Our target is a DNA-binding transcriptional regulator of the HxlR family, from Actinomycetota.

Its sequence is: MQRTDFGDMACSIARTLDVAGEPWSPLIIRDVWTGIVRFDELQRDLGISRKVLTERLAWLVGHGVLERRQYSERPPRYEYGLTAKGLELTEVLMAISAWGDRWTAGEAGPPVLLRHRACGEHVHAEIRCSHCGELLHGDEVDVVEGPGARP

We start from this 92-residue minibinder: GRASAAARYEEMTPEQKEFLEDFDDWIVDQIDDFDPLDEDDPLGRLADDVMDLVDEVFGPDDIDEDRFAEAQRGFAALRRMYRRARRRRRRR

Computed backbone of the complex, before any changes:
Amino acid sequence: MQRTDFGDMACSIARTLDVAGEPWSPLIIRDVWTGIVRFDELQRDLGISRKVLTERLAWLVGHGVLERRQYSERPPRYEYGLTAKGLELTEVLMAISAWGDRWTAGEAGPPVLLRHRACGEHVHAEIRCSHCGELLHGDEVDVVEGPGARP
Amino acid sequence: GRASAAARYEEMTPEQKEFLEDFDDWIVDQIDDFDPLDEDDPLGRLADDVMDLVDEVFGPDDIDEDRFAEAQRGFAALRRMYRRARRRRRRR
């Protein structure tokens, strides 16, 4: 029986994709992050069927990425917000956006800029080694078996 | 895509806009009371059918008044079936 080094890394990526990688789910998270938080607003912004939007919102709430927040009792009305877990996924979205800005932006440049509140500058996400702080590139990393690998 | 969907919404009658907003708010309010889109849940099946009808009626083509009336009846039936299910749960 072959050990599953790639399986374990692929499993973590696959588990993340199961939660938030279905079609439209990352864009729903982006919309909520940027203040588009009602069902009707989401439907109009994304242009997807109500069936798909209902399924994705229920899924994201059920997995603790979004929460449904009541803001009126009579009649009951709801908005969606990011949980702490969902907010961390925006860091993944920032990495996706950095790649997309570099490789898919047209002649006009990036469609959206990120401004870091603390320093006031326009920024992009970078991936750094948790041990030495240097930038990580994919050709500088070996994939090895971790403690969660099956025997 | 997004600009096109927003332009279509702005061209709807006030009655059509109100229907969509009411329907969408009702879906969200009820989302915890049934498993949406579960084929074995009668409320889920009806909700799925009515959502499909609403998407078809308010799709890219001009809105047909007979189809809009059908969507209105579908929403009314969905609300009625939901209220009946709640009454049955209270009696138990």

The site spans helices, strands and loops of the target. It is rich in basic residues, including R38, R44, R50, K51, R68 and R77, with the aromatic F39, Y78 and Y80 among them. Every structure and binding outcome here comes from a computer prediction, and none is measured. Each mutant is built from the current lead, the best design so far, and compared with it.

## Mutant 1: position 24

D24->N underperforms the starting design in silico. The binder's D24, in helix 2, lies against the target's F39 and D40 and forms a salt bridge with R50. Asparagine keeps the F39 contact but offers R50 only a hydrogen bond, and the binder's R2 also loses the target's D45. Since the two side chains are nearly the same shape, the missing charge is the likely cause.

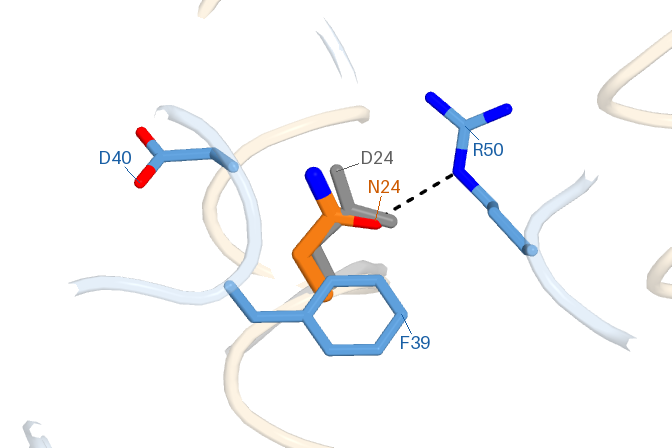
D24->N beside the target's F39, D40 and R50, with the old side chain gray, the new one orange and target residues blue. Dashes in these pictures mark polar contacts in a single prediction; the description keeps to bonds found in a majority of the models.

## Mutant 2: positions 24, 37, 52 and 55

Together, D24->E, L37->Q, D52->E and D55->E underperform badly in silico, and the binder cannot be placed reliably. In the lead, D24 and helix 3's D55 both pair with the target's R50, loop residue L37 rests on the target's K51 and E55, and D52 has no lasting contact. Glutamate preserves charge but reaches farther, so geometry may matter, though the leucine's loss could also be responsible.

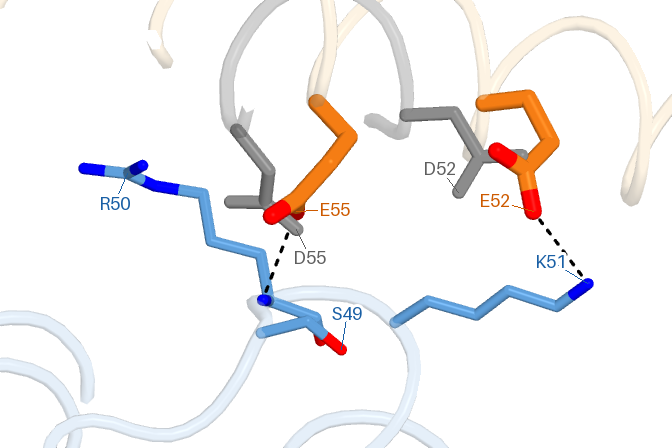
D55->E and D52->E, shown with the target's S49, R50 and K51.

## Mutant 3: positions 9, 20, 28 and 55

Y9->H, L20->I, V28->G and D55->L give a mutant that heavily underperforms in silico, with its position on the target uncertain. The binder's Y9 normally leans on the target's R44, L20 grazes R50, and V28 nestles among F39, R68, Y78 and Y80. Glycine removes that nonpolar filling, while leucine at 55 cannot form a salt bridge. Either could be costly.

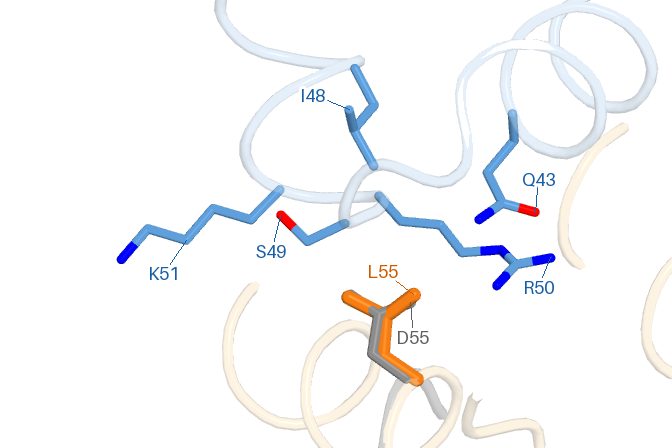
D55->L, laid onto the lead's pose, near the target's Q43, I48, S49, R50 and K51.

## Mutant 4: positions 2, 5, 48 and 55

With R2->M, A5->D, D48->S and D55->T, the design underperforms in silico. The binder gives up salt bridges from position 2 to the target's D45, from 48 to K51 and from 55 to R50. Weaker substitutes remain: methionine touches D45, serine hydrogen-bonds to K51, and threonine holds the R50 backbone. The new aspartate hardly reaches the target. Lost charge pairing is a plausible explanation, but we cannot single out a position.

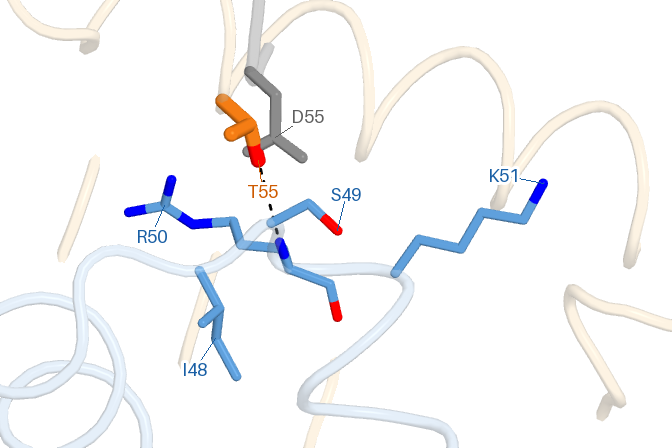
D55->T with the target's I48, S49, R50 and K51.

## Mutant 5: positions 24, 25, 28 and 29

Combining D24->N, D25->E, V28->F and D29->G makes the binder underperform by a wide margin in silico, and no trustworthy arrangement emerges. All four lie in helix 2, where D25 pairs with the target's R38 and R77, and D29 hydrogen-bonds to Y78. We already know D24->N is unfavorable alone. Phenylalanine may also crowd the valine's niche, and glycine may loosen the helix.

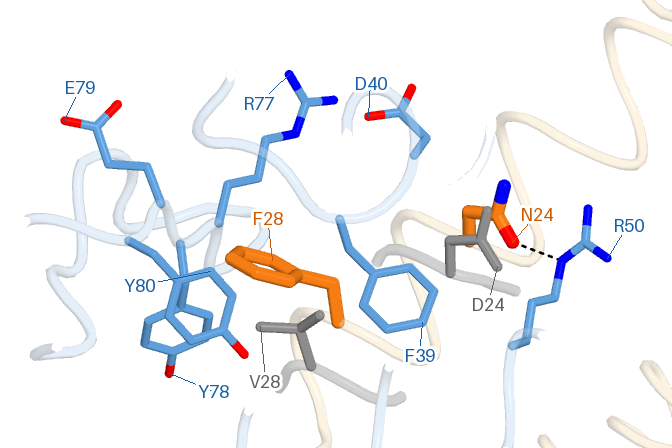
V28->F and D24->N among the target's F39, D40, R50, R77, Y78, E79 and Y80.

## Mutant 6: position 5

A5->T performs on a par with the lead in silico. The alanine, in the binder's helix 1, only brushes the target's R44. The larger threonine settles against it, but this added contact brings no evident benefit, so we continue with the starting design.

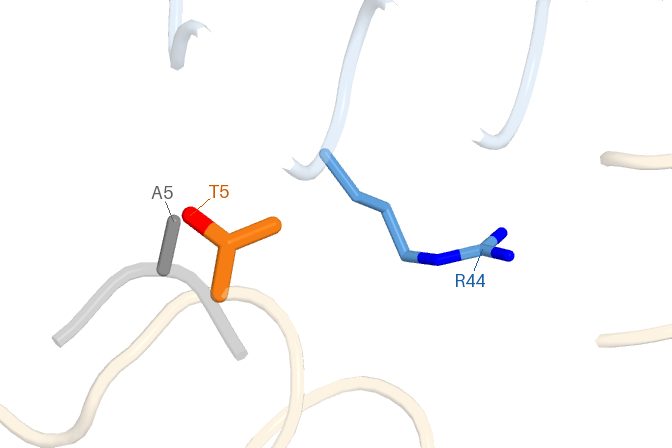
A5->T next to the target's R44.

## Mutant 7: position 32

Next comes D32->W, which underperforms in silico. This aspartate, in the binder's loop after helix 2, forms a salt bridge with the target's R68. Tryptophan lies against the target's A58 instead, and the binder's I31 loses R68 too. The bulky ring apparently does not repay what it disturbs.

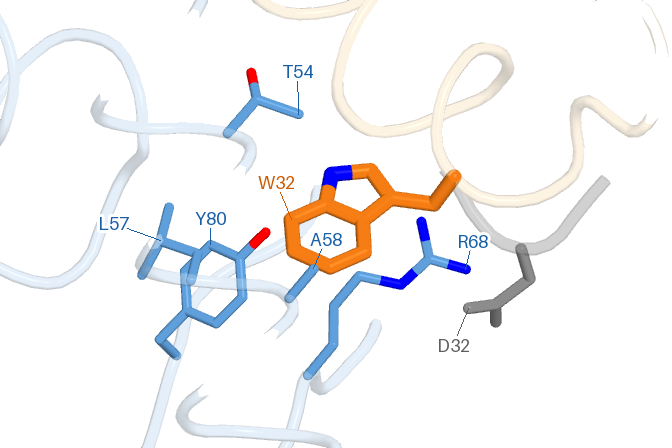
D32->W with the target's T54, L57, A58, R68 and Y80.

## Mutant 8: position 6

A6->Q outperforms the starting design in silico and becomes the current lead. The alanine in the binder's helix 1 has no consistent partner, whereas glutamine just reaches the target's R44. A long, neutral side chain that can accept a hydrogen bond suits an arginine neighbor, though so light a touch explains the gain only partly.

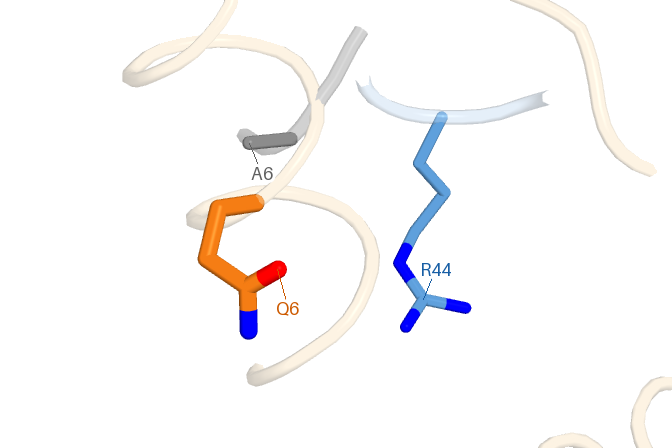
A6->Q next to the target's R44.

## Mutant 9: positions 23, 29, 37 and 51

The set F23->Q, D29->M, L37->Y and M51->W underperforms sharply in silico. Glutamine largely gives up the phenylalanine's contact with the target's R50. Methionine at 29 still touches the target's Y78 but loses the hydrogen bond and the P76 contact, and tyrosine only skims the surface that L37 rested on. At 51, tryptophan trades the target's K51 for F39 and T54 while staying on R50. Altered packing around that arginine may contribute.

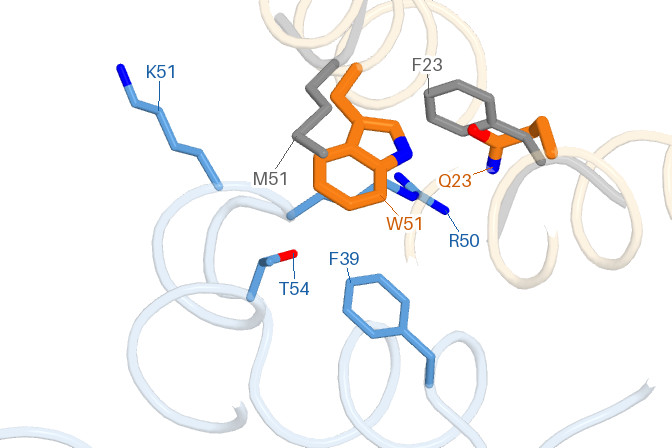
M51->W and F23->Q around the target's F39, R50, K51 and T54.

## Mutant 10: positions 2, 24, 48 and 55

R2->A, D24->K, D48->W and D55->R together underperform severely in silico, leaving the binding geometry unresolved. All four original residues form salt bridges, with the target's D45, R50 or K51. Positive charges now replace the aspartates that hold R50, so repulsion is a reasonable suspect.

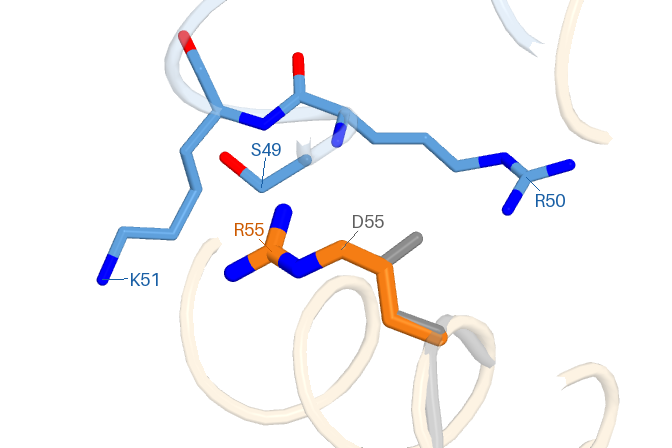
D55->R, laid onto the lead's pose, with the target's S49, R50 and K51.

## Mutant 11: positions 20, 29, 31 and 55

A mutant carrying L20->M, D29->E, I31->V and D55->Y also underperforms greatly in silico and finds no dependable placement. The first three are conservative substitutions, at residues near the target's R50, Y78 and T54 respectively. Tyrosine is more drastic, putting a neutral ring where aspartate paired with R50, but its effect is not isolated.

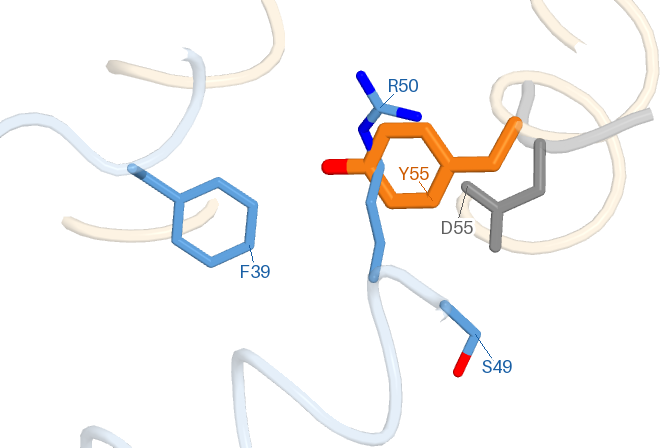
D55->Y, laid onto the lead's pose, with the target's F39, S49 and R50.

## Mutant 12: position 5

A5->T, now made alongside A6->Q, roughly matches the lead in silico. Threonine again turns a glancing touch on the target's R44 into a firmer one, while the binder's D29 loses the target's P76. With no clear gain in either background, alanine stays.

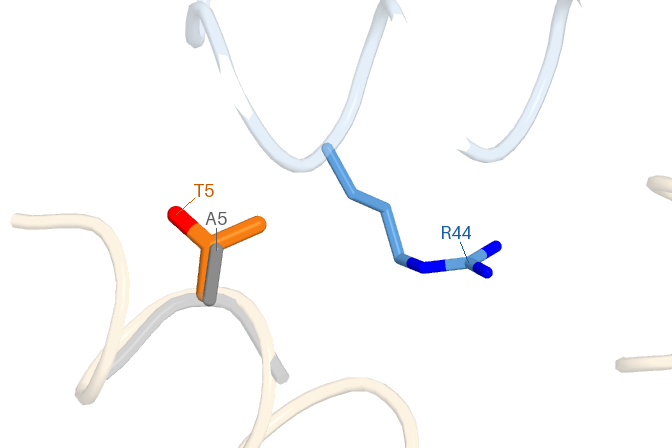
A5->T beside the target's R44.

## Mutant 13: position 35

With D35->A, the binder outperforms the lead in silico, and we carry the substitution forward. This loop aspartate has no stable partner, and alanine only grazes the target's A58. Elsewhere, the backbone of the binder's E21 gains a hydrogen bond to the target's R77, while I31 and D32 lose R68, and L37 loses E55. Removing an unpaired charge may let the loop settle differently. The D32 salt bridge proves dispensable here, so its loss alone probably does not explain the tryptophan result.

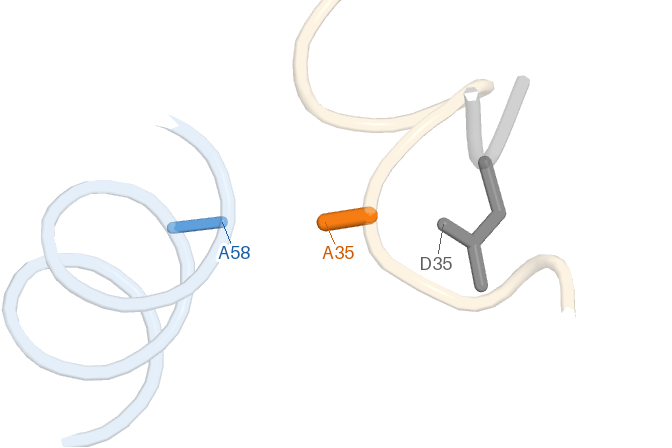
D35->A near the target's A58.

## Mutant 14: positions 2, 29, 48 and 89

R2->P, D29->A, D48->N and R89->A jointly outperform the lead in silico, and all four are kept. Proline and asparagine stay against the target's D45 and K51 without the former salt bridges. Alanine at 29 loses the hydrogen bond to the target's Y78 but still touches the ring, and its backbone now bonds to R68. Position 89, in helix 4, remains without steady contact.

Meanwhile the binder's D25 comes to rest on Y78, A35 meets the target's T54, and E39 pairs with K51. These new contacts may compensate, but no single substitution can take the credit.

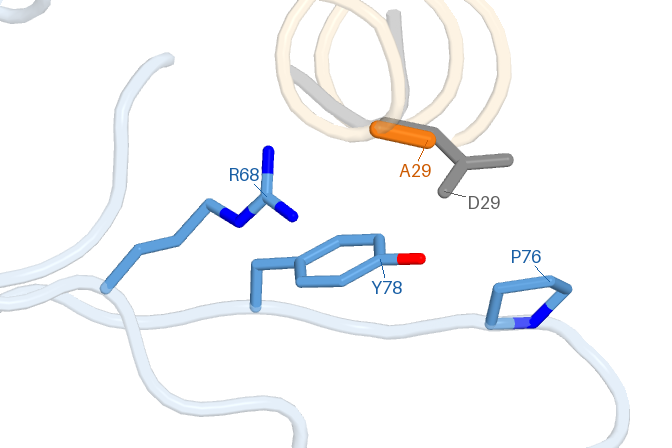
D29->A with the target's R68, P76 and Y78.

## Mutant 15: position 51

M51->L looks conservative, yet it underperforms dramatically in silico. Like methionine, leucine in helix 3 lies against the target's R50 and K51, and it adds T54. The binder's L20 also gains contact with R50, and D52 and D55 with K51. In helix 2, however, E21 and D22 lose bonds to the target's R77, and D25 comes off Y78. A branched side chain may shift the binder in a way that flexible methionine does not.

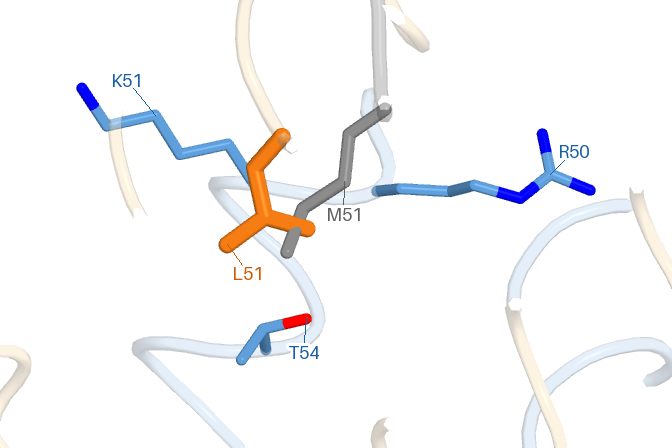
M51->L against the target's R50, K51 and T54.

## Mutant 16: position 55

On its own, D55->P underperforms by a large margin in silico. The aspartate engages the target's R50 through packing, a salt bridge and a hydrogen bond to its backbone. Proline manages only a bond from its own backbone, and the binder's P2 and E21 lose the target's D45 and R77. The lost charge probably matters, though proline may also distort helix 3.

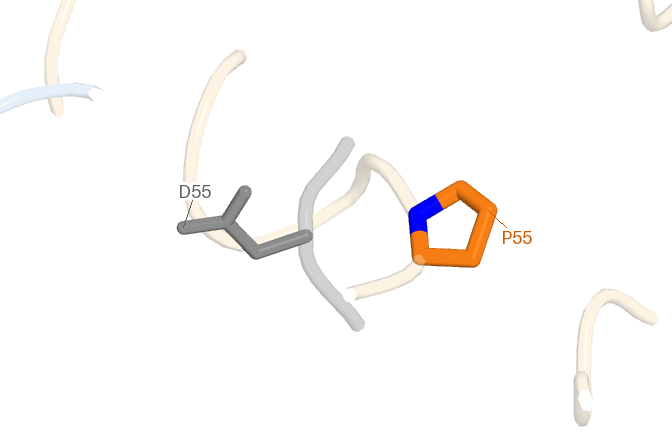
D55->P, with the old binder laid onto the new pose and no target residue close enough to draw.

The best design overall is therefore mutant 14, which far outperforms the start in silico and has a confidently predicted interface. It carries R2->P, A6->Q, D29->A, D35->A, D48->N and R89->A, and its Q6 now hydrogen-bonds to the target's R44.

Its sequence is: GPASAQARYEEMTPEQKEFLEDFDDWIVAQIDDFAPLDEDDPLGRLANDVMDLVDEVFGPDDIDEDRFAEAQRGFAALRRMYRRARRRARRR

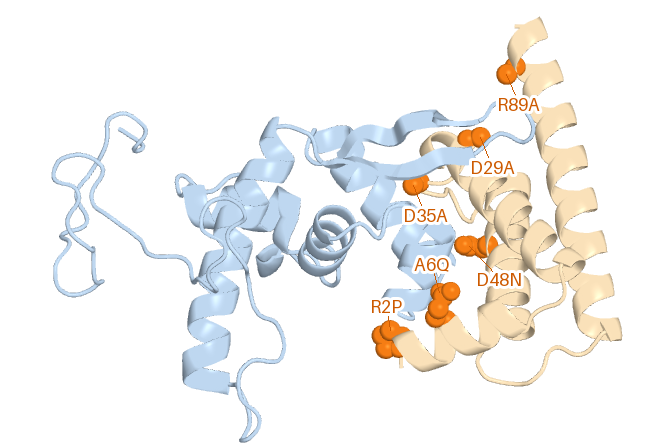
The final complex, with the target pale blue, the binder pale orange and side chains that differ from the start as orange spheres.

So what does this target want? Above all, the predictions favor surrounding its R50 with the binder's aspartates at 24 and 55 and nonpolar side chains at 23, 51 and 54, specifically methionine at 51. The binder's V28 fills the niche by the target's F39, Y78 and Y80, and acidic residues at 21, 22 and 25 meet R77, although none of these binder positions is tested alone. At the edges, the predictions favor glutamine at 6 and alanine at 35, and they tolerate losing charge at 2, 29 and 48 in the combination we saw.

They argue against neutralizing the aspartates at R50, and probably against lengthening them or reversing their charge. They also disfavor leucine at 51 and tryptophan at 32, where new contacts come at the expense of existing ones.